# Side-chain swaps in an antibody Fv against a cupin domain protein

The target was a cupin domain protein from *Fannyhessea vaginae*.

Target sequence: MPIQDEQTSRAFLGIVQNLPITREGIVSKVPFETKNMQVSVFSVAKGQEISEHTSPKAVIVTLISGALNFTVGQAVHHMVAGDFIYLAPNEPHALSACEDSRVQLVMFSAK

Starting Fv, with its heavy (HC) and light (LC) chains each numbered sequentially: VH: QVQLVQSGAEVKKPGASVKVSCKAFGYSFLYYYIHWVRQAPGQGLEWVGWINTSEGYTNYAQKFQGRVTMTRDTSISTAYMELSRLRSDDTAVYYCARRSVTTDKMDIWGQGTMVTVSS VL: DIQMTQSPSSVSASVGDRVTIACRASESIDGFLNWYQQRPGKAPQLLIYAASYLQSGVPSRFSGSGSGTDFTLTINSLQPEDFATYYCQQSYGLDWTFGGGTKLEIK

Predicted structure:
Amino acid sequence: MPIQDEQTSRAFLGIVQNLPITREGIVSKVPFETKNMQVSVFSVAKGQEISEHTSPKAVIVTLISGALNFTVGQAVHHMVAGDFIYLAPNEPHALSACEDSRVQLVMFSAK
Amino acid sequence: QVQLVQSGAEVKKPGASVKVSCKAFGYSFLYYYIHWVRQAPGQGLEWVGWINTSEGYTNYAQKFQGRVTMTRDTSISTAYMELSRLRSDDTAVYYCARRSVTTDKMDIWGQGTMVTVSS
Amino acid sequence: DIQMTQSPSSVSASVGDRVTIACRASESIDGFLNWYQQRPGKAPQLLIYAASYLQSGVPSRFSGSGSGTDFTLTINSLQPEDFATYYCQQSYGLDWTFGGGTKLEIK
């Protein structure tokens, strides 16, 4: 199944409802992926971490439910549902889940 | 322990198809894409494409469009690459590698599967 | 398709030497560049990603630099296990491409 076309409007419903917390700790869905952008949603079990890393892409991270400690460079941000963070290209970041959490990412090339 | 384990070596005649499997262990399969990269004997690395494991979206190198199909079975954490209309210059080791949804790095690679195409 | 040109194609060096390997992209790839090491008969292993970020578990004698079109992998104080082939790889374009490789041989 090829990547999606940016010229067609689409709706993606029920994504969070179908995204369980599992023993593996982190599960993702990537309902929308095009040449220039990716929208993904993760479930992150309480206590799970994503270690510090970086990417050349810009990212908007939105906490849908739960609670995260989100590190941007050296700053730690305590996110609750509804909070979001913009990550500039190449910004080192990490997260840990304080509660079972669902997180949305919008990744794109910023120039 | 995190690893990717690939199916065994294959010998095929020109015109046939081959399907290579890549089974994931010790990590959240649906958090990672699977890439396929090949290496002809004595040659460099050549990217074939990737599959998004959660939705099944694929992106193939233009060279392989129309001949390659990538699939996965999420119930057994396994990705597949099928290459059709084989020719002698498809002889190579075929590697799978994982890439997390949030990065562009291929951090864990399978052991490789030798595919030999000869008359 | 973005072409990646590596130089030199091979290099002979001694344990303890500093080695620099260059990689040039045919157009700007920003920082979308990775470096891999491949020992004979083995799968590639990631060394550097995002041009300069060291992969977990990789010794600090490896470093990467560059942006745009010109990139460099540097190995400080070569060790016996570093004799291998090195590949750069871009992830900027829709098609990902590797450089031709640089074989590092013991002198």

All structures and binding outcomes here were computed, not measured.

## 1. LC Y53N

LC Tyr53, in CDR-L2, hydrogen-bonded to target Glu52 and rested against target Thr54. One would expect the Y53N variant to bind far more weakly than the starting Fv, which remained the working design. The complex could not be modelled reliably. Asparagine can still hydrogen-bond, but it probably lacked the ring's reach and packing surface.

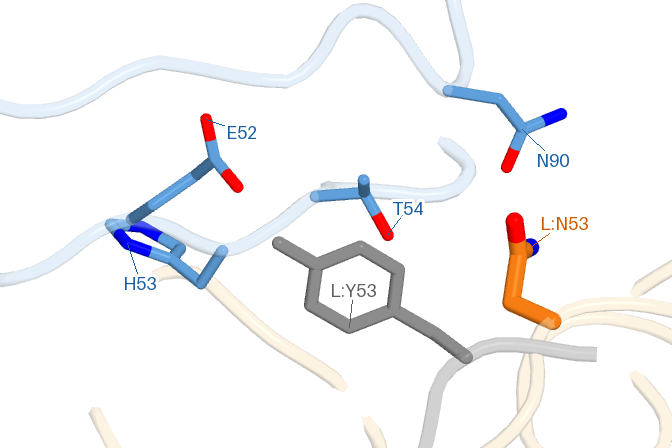
LC Y53N, with the old side chain in gray, the new one in orange, and target Glu52, His53, Thr54 and Asn90 in blue. Each close-up shows one of several predicted models, with close polar atoms joined by dashes; some don't hold up in repeat predictions, and the text doesn't count them.

## 2. HC L30Y

In CDR-H1, HC Leu30 lay against target Val27, while its backbone hydrogen-bonded to target Ser28. L30Y was predicted to hinder binding severely and was dropped. No dependable binding pose emerged. A bulky ring may have pushed the loop away from this target strand.

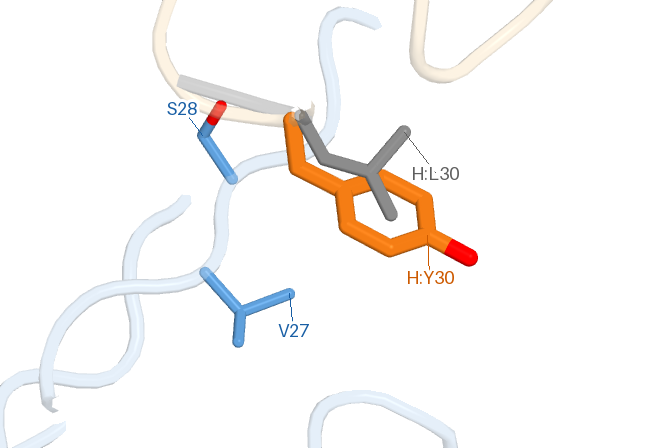
HC L30Y beside target Val27 and Ser28.

## 3. HC S28N

HC Ser28, also in CDR-H1, hydrogen-bonded to the backbone of target Glu24 and Ile26 and nestled against the latter. Predicted binding after S28N was far worse than that of the working design, so serine stayed. The Fv's placement was uncertain, but backbone partners have little freedom to adjust, and the longer amide may not have matched the hydroxyl's geometry.

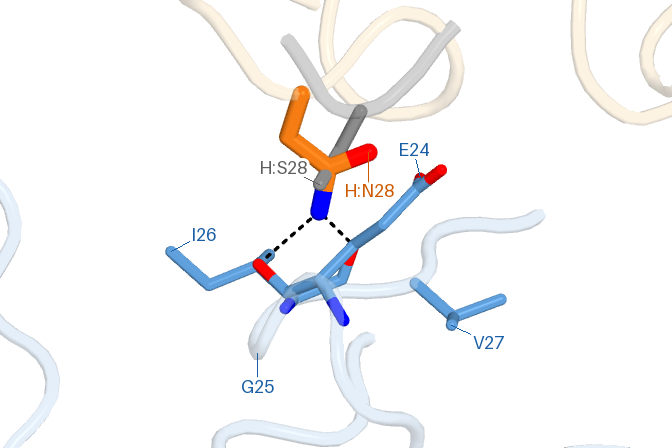
HC S28N with target Glu24, Gly25, Ile26 and Val27.

## 4. HC D104E

HC Asp104, in CDR-H3, formed a salt bridge with target Lys57. Given D104E, the variant was expected to surpass the working design in binding, and the swap was carried forward.

Glutamate kept the salt bridge, packed against that lysine and added a hydrogen bond to target Ser55. Elsewhere, LC Leu94 gained contact with target Lys35. The extra methylene likely let the same charge reach farther along the target loop.

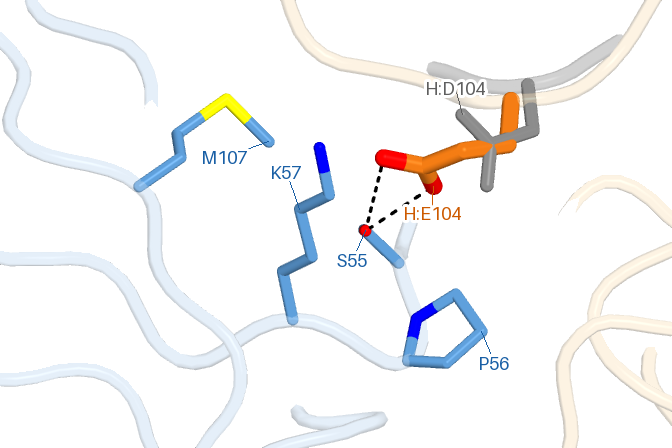
HC D104E with target Ser55, Pro56, Lys57 and Met107.

## 5. LC L94N

LC Leu94, in CDR-L3, now leaned on target Lys35. With L94N, the Fv was modelled as gripping the target less well, and leucine was retained.

Asparagine still touched the lysine, while HC Asn59 lost contact with target Ile3. These changes did not clearly explain the result, though leucine may have better suited the lysine's hydrocarbon stem.

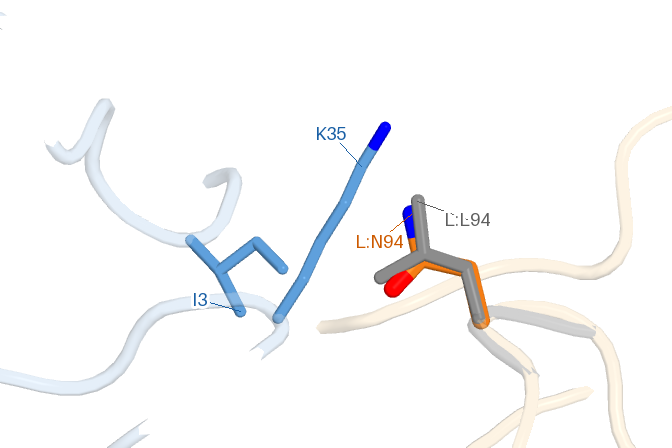
LC L94N near target Ile3 and Lys35.

## 6. LC A50W

The methyl group of LC Ala50, in CDR-L2, sat against target Pro56. A50W greatly weakened predicted binding and was set aside. There was no trustworthy pose to inspect, but an indole was plausibly too large for a spot where the two proteins already came close.

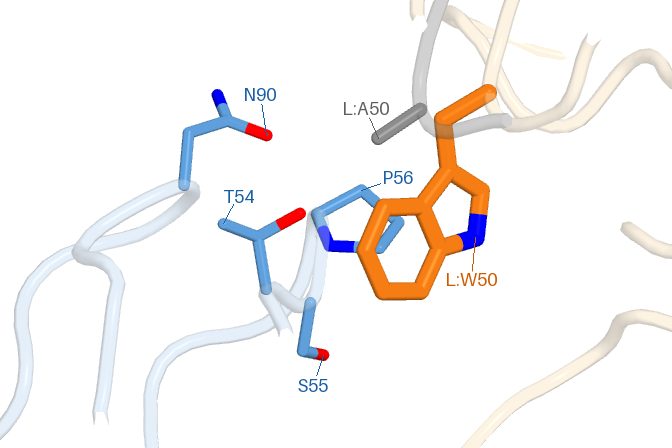
LC A50W with target Thr54, Ser55, Pro56 and Asn90.

## 7. HC Y31F

HC Tyr31, in CDR-H1, contacted target Ile26 and Ile50. One would expect the Y31F variant to bind more tightly than the working design, which it replaced.

Phenylalanine kept both contacts and also met target Phe42. These strand residues formed a hydrophobic patch that probably preferred a ring with no hydroxyl to bury. Other contacts shifted too: HC Thr102 packed against target His53 and LC Tyr92 against target Lys35, while HC Trp50 and Asn59 left target Ile3, and HC Glu55 left target Val30.

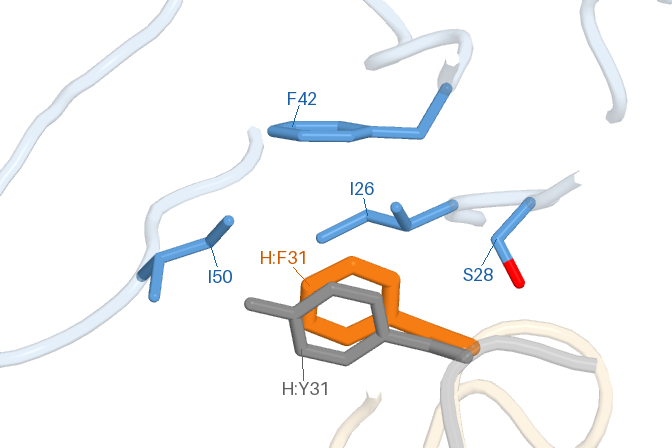
HC Y31F with target Ile26, Ser28, Phe42 and Ile50.

## 8. HC V101D

HC Val101, in CDR-H3, touched target Ser28 and Val30, and its backbone hydrogen-bonded to target Gln38. For this Fv, V101D was computed to hinder binding badly, so valine stayed. The model gave no convincing arrangement of the complex. Burying a carboxylate on this largely uncharged surface would likely have stripped its water without supplying a countercharge.

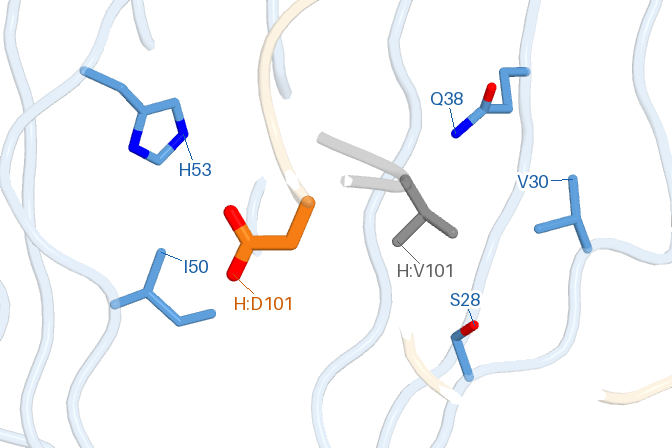
HC V101D laid onto the earlier design's pose, with target Ser28, Val30, Gln38, Ile50 and His53.

## 9. HC N52L/T102I

HC Asn52, in CDR-H2, only grazed target Val30. HC Thr102, in CDR-H3, hydrogen-bonded to target His53 and packed against it and target Leu105. Modelled binding after N52L/T102I was better than that of the working design, and both swaps were kept.

HC Leu52 settled onto target Val30. HC Ile102 gave up the hydrogen bond but kept both packing partners and added target Ile50, while HC Phe31 picked up target Ser28. Broader nonpolar contact probably outweighed the lost bond, though neither swap could be credited alone.

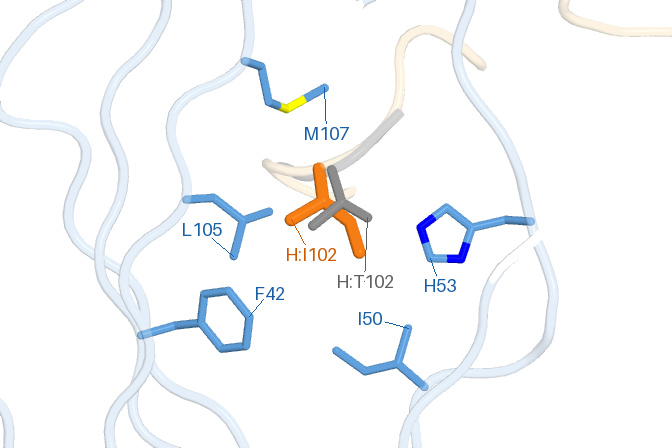
HC T102I with target Phe42, Ile50, His53, Leu105 and Met107.

## 10. HC N59P/LC D30F

HC Asn59, in CDR-H2, had no consistent target contact at this point, and LC Asp30, in CDR-L1, lay against target Lys111. Given N59P/D30F, the variant was expected to fall far short of the working design in binding, and neither swap was kept.

Its pose was unreliable. Proline may have strained the HC backbone, or phenylalanine may have removed a useful charge near the lysine; the pair did not separate these possibilities.

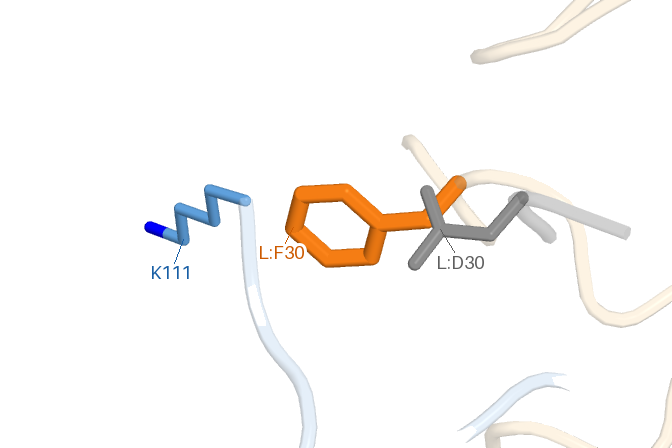
LC D30F beside target Lys111.

## 11. HC T103L

HC Thr103, in CDR-H3, rested on target His53. With T103L, the Fv was predicted to grip the target less well, so threonine remained. Leucine touched the same histidine, leaving the contacts without an explanation. The smaller, β-branched residue may have better supported the loop's shape.

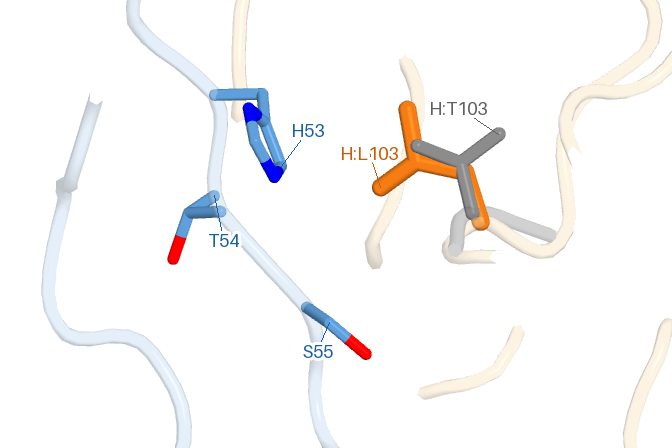
HC T103L with target His53, Thr54 and Ser55.

## 12. HC F31W

HC Phe31 now contacted target Ile26, Ser28, Phe42 and Ile50. F31W weakened computed binding and was not adopted. Tryptophan reached the same residues, so its bulk bought no new partner. Together with the tyrosine comparison, this suggested that the patch preferred a compact, wholly nonpolar ring.

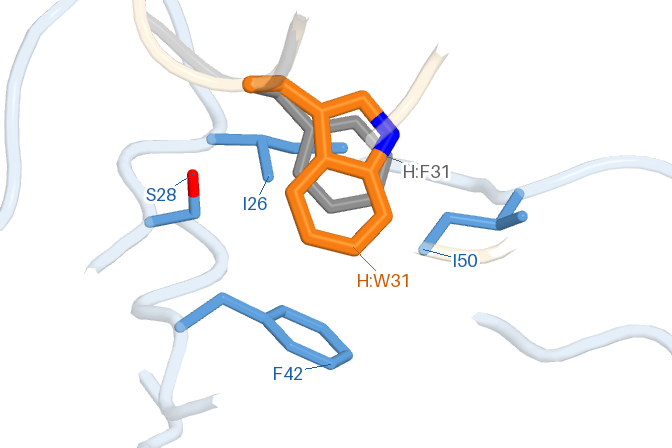
HC F31W with target Ile26, Ser28, Phe42 and Ile50.

## 13. HC S54R/LC F32R

HC Ser54, in CDR-H2, hydrogen-bonded to the backbone of target Ser28. LC Phe32, in CDR-L1, covered target Pro56 and Lys57. One would expect the S54R/F32R variant to bind far more weakly than the working design, which stayed unchanged.

The Fv could not be placed with confidence. Arginine might have crowded the target backbone at HC position 54, or traded ring packing for repulsion from the lysine at LC position 32. Either or both could have been responsible.

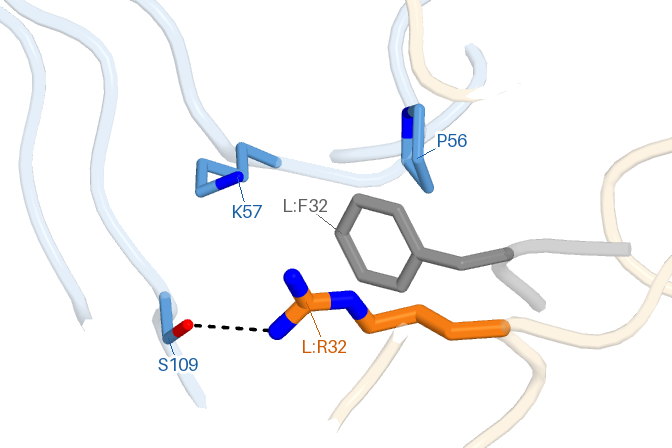
LC F32R with target Pro56, Lys57 and Ser109.

## 14. HC T58W

HC Thr58, in CDR-H2, made only glancing contact with target Pro2. T58W was predicted to hinder binding sharply and was discarded.

Tryptophan packed against target Met1 and Pro2, and both it and HC Gly56 formed backbone-to-backbone hydrogen bonds with that methionine. HC Tyr33 and Glu55 gained packing on target Glu33 and Val30, respectively. However, HC Leu30 lost its contact with target Val27 and its backbone pairing with target Ser28, which HC Phe31 also left. Holding the probably flexible N-terminus seemed a poor exchange for CDR-H1's fit along the strand.

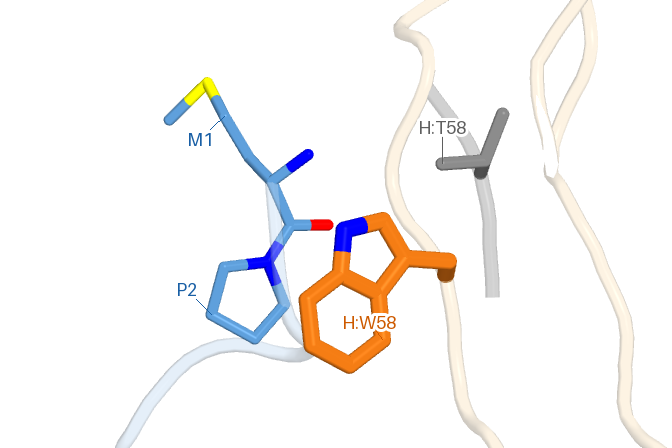
HC T58W beside target Met1 and Pro2.

## 15. HC Y33L/LC F32N

HC Tyr33, in CDR-H1, hydrogen-bonded to target Glu33 and Gln38, while LC Phe32 lay over target Pro56 and Lys57. Predicted binding after Y33L/F32N was far worse than that of the working design, and both swaps were dropped.

HC Leu33 found no lasting partner, and HC Ser28 lost its bond to the backbone of target Ile26. LC Asn32 still touched target Pro56 and hydrogen-bonded to target Lys57. That bond apparently could not offset the missing hydrogen bonds and ring surface, although each swap's share remained unknown.

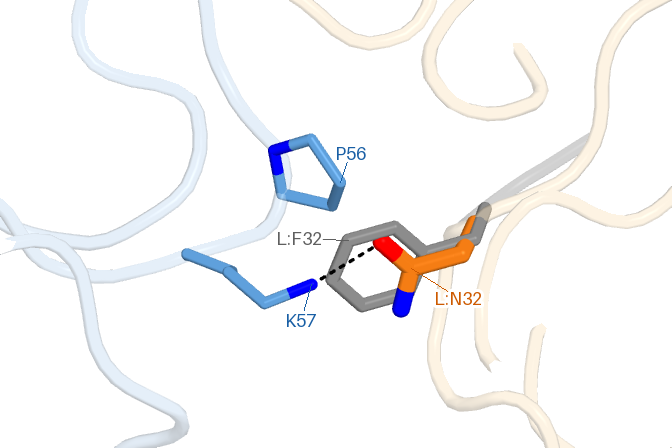
LC F32N beside target Pro56 and Lys57.

## The final design and what the target wants

The best design was variant 9, carrying HC Y31F/N52L/T102I/D104E with an unchanged LC. Its complex was modelled confidently, and it was predicted to bind far better than the starting Fv.

Final sequence: VH: QVQLVQSGAEVKKPGASVKVSCKAFGYSFLFYYIHWVRQAPGQGLEWVGWILTSEGYTNYAQKFQGRVTMTRDTSISTAYMELSRLRSDDTAVYYCARRSVITEKMDIWGQGTMVTVSS VL: DIQMTQSPSSVSASVGDRVTIACRASESIDGFLNWYQQRPGKAPQLLIYAASYLQSGVPSRFSGSGSGTDFTLTINSLQPEDFATYYCQQSYGLDWTFGGGTKLEIK

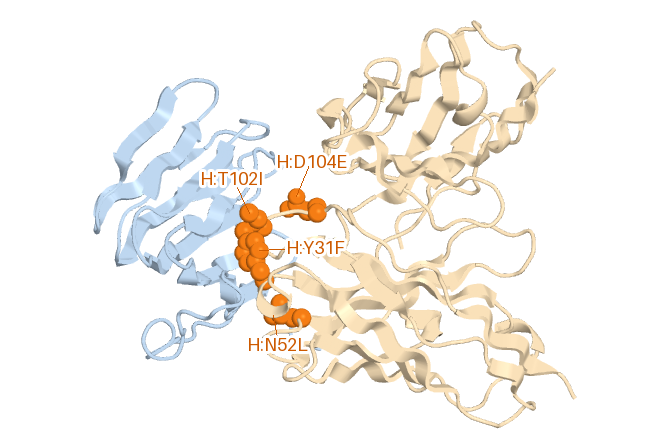
The whole final complex, with the target in pale blue, the Fv in pale orange and side chains that differ from the start as orange spheres.

On the target's strands, the predictions favored moderately sized nonpolar side chains. Phenylalanine at HC position 31 suited target Ile26, Phe42 and Ile50, while HC Leu30 and Val101 covered target Val27 and Val30. HC Leu52 and Ile102, favored as a pair, extended this packing.

For polar contacts, the predictions favored side chains of matching length: short HC Ser28 against the target backbone, and longer HC Glu104 reaching target Ser55, though its salt bridge was absent from the final model. HC Tyr33 and Ser54 also supplied hydrogen bonds but were never changed alone. Along the target's loops, the preferred design kept rings at LC positions 32 and 53, small LC Ala50 and HC Thr103, and nonpolar LC Leu94.

The predictions argued against adding bulk at close contacts, putting charge on the nonpolar surface, replacing interface rings with shorter side chains, and gaining the target's N-terminus at the expense of CDR-H1's hold on the strand.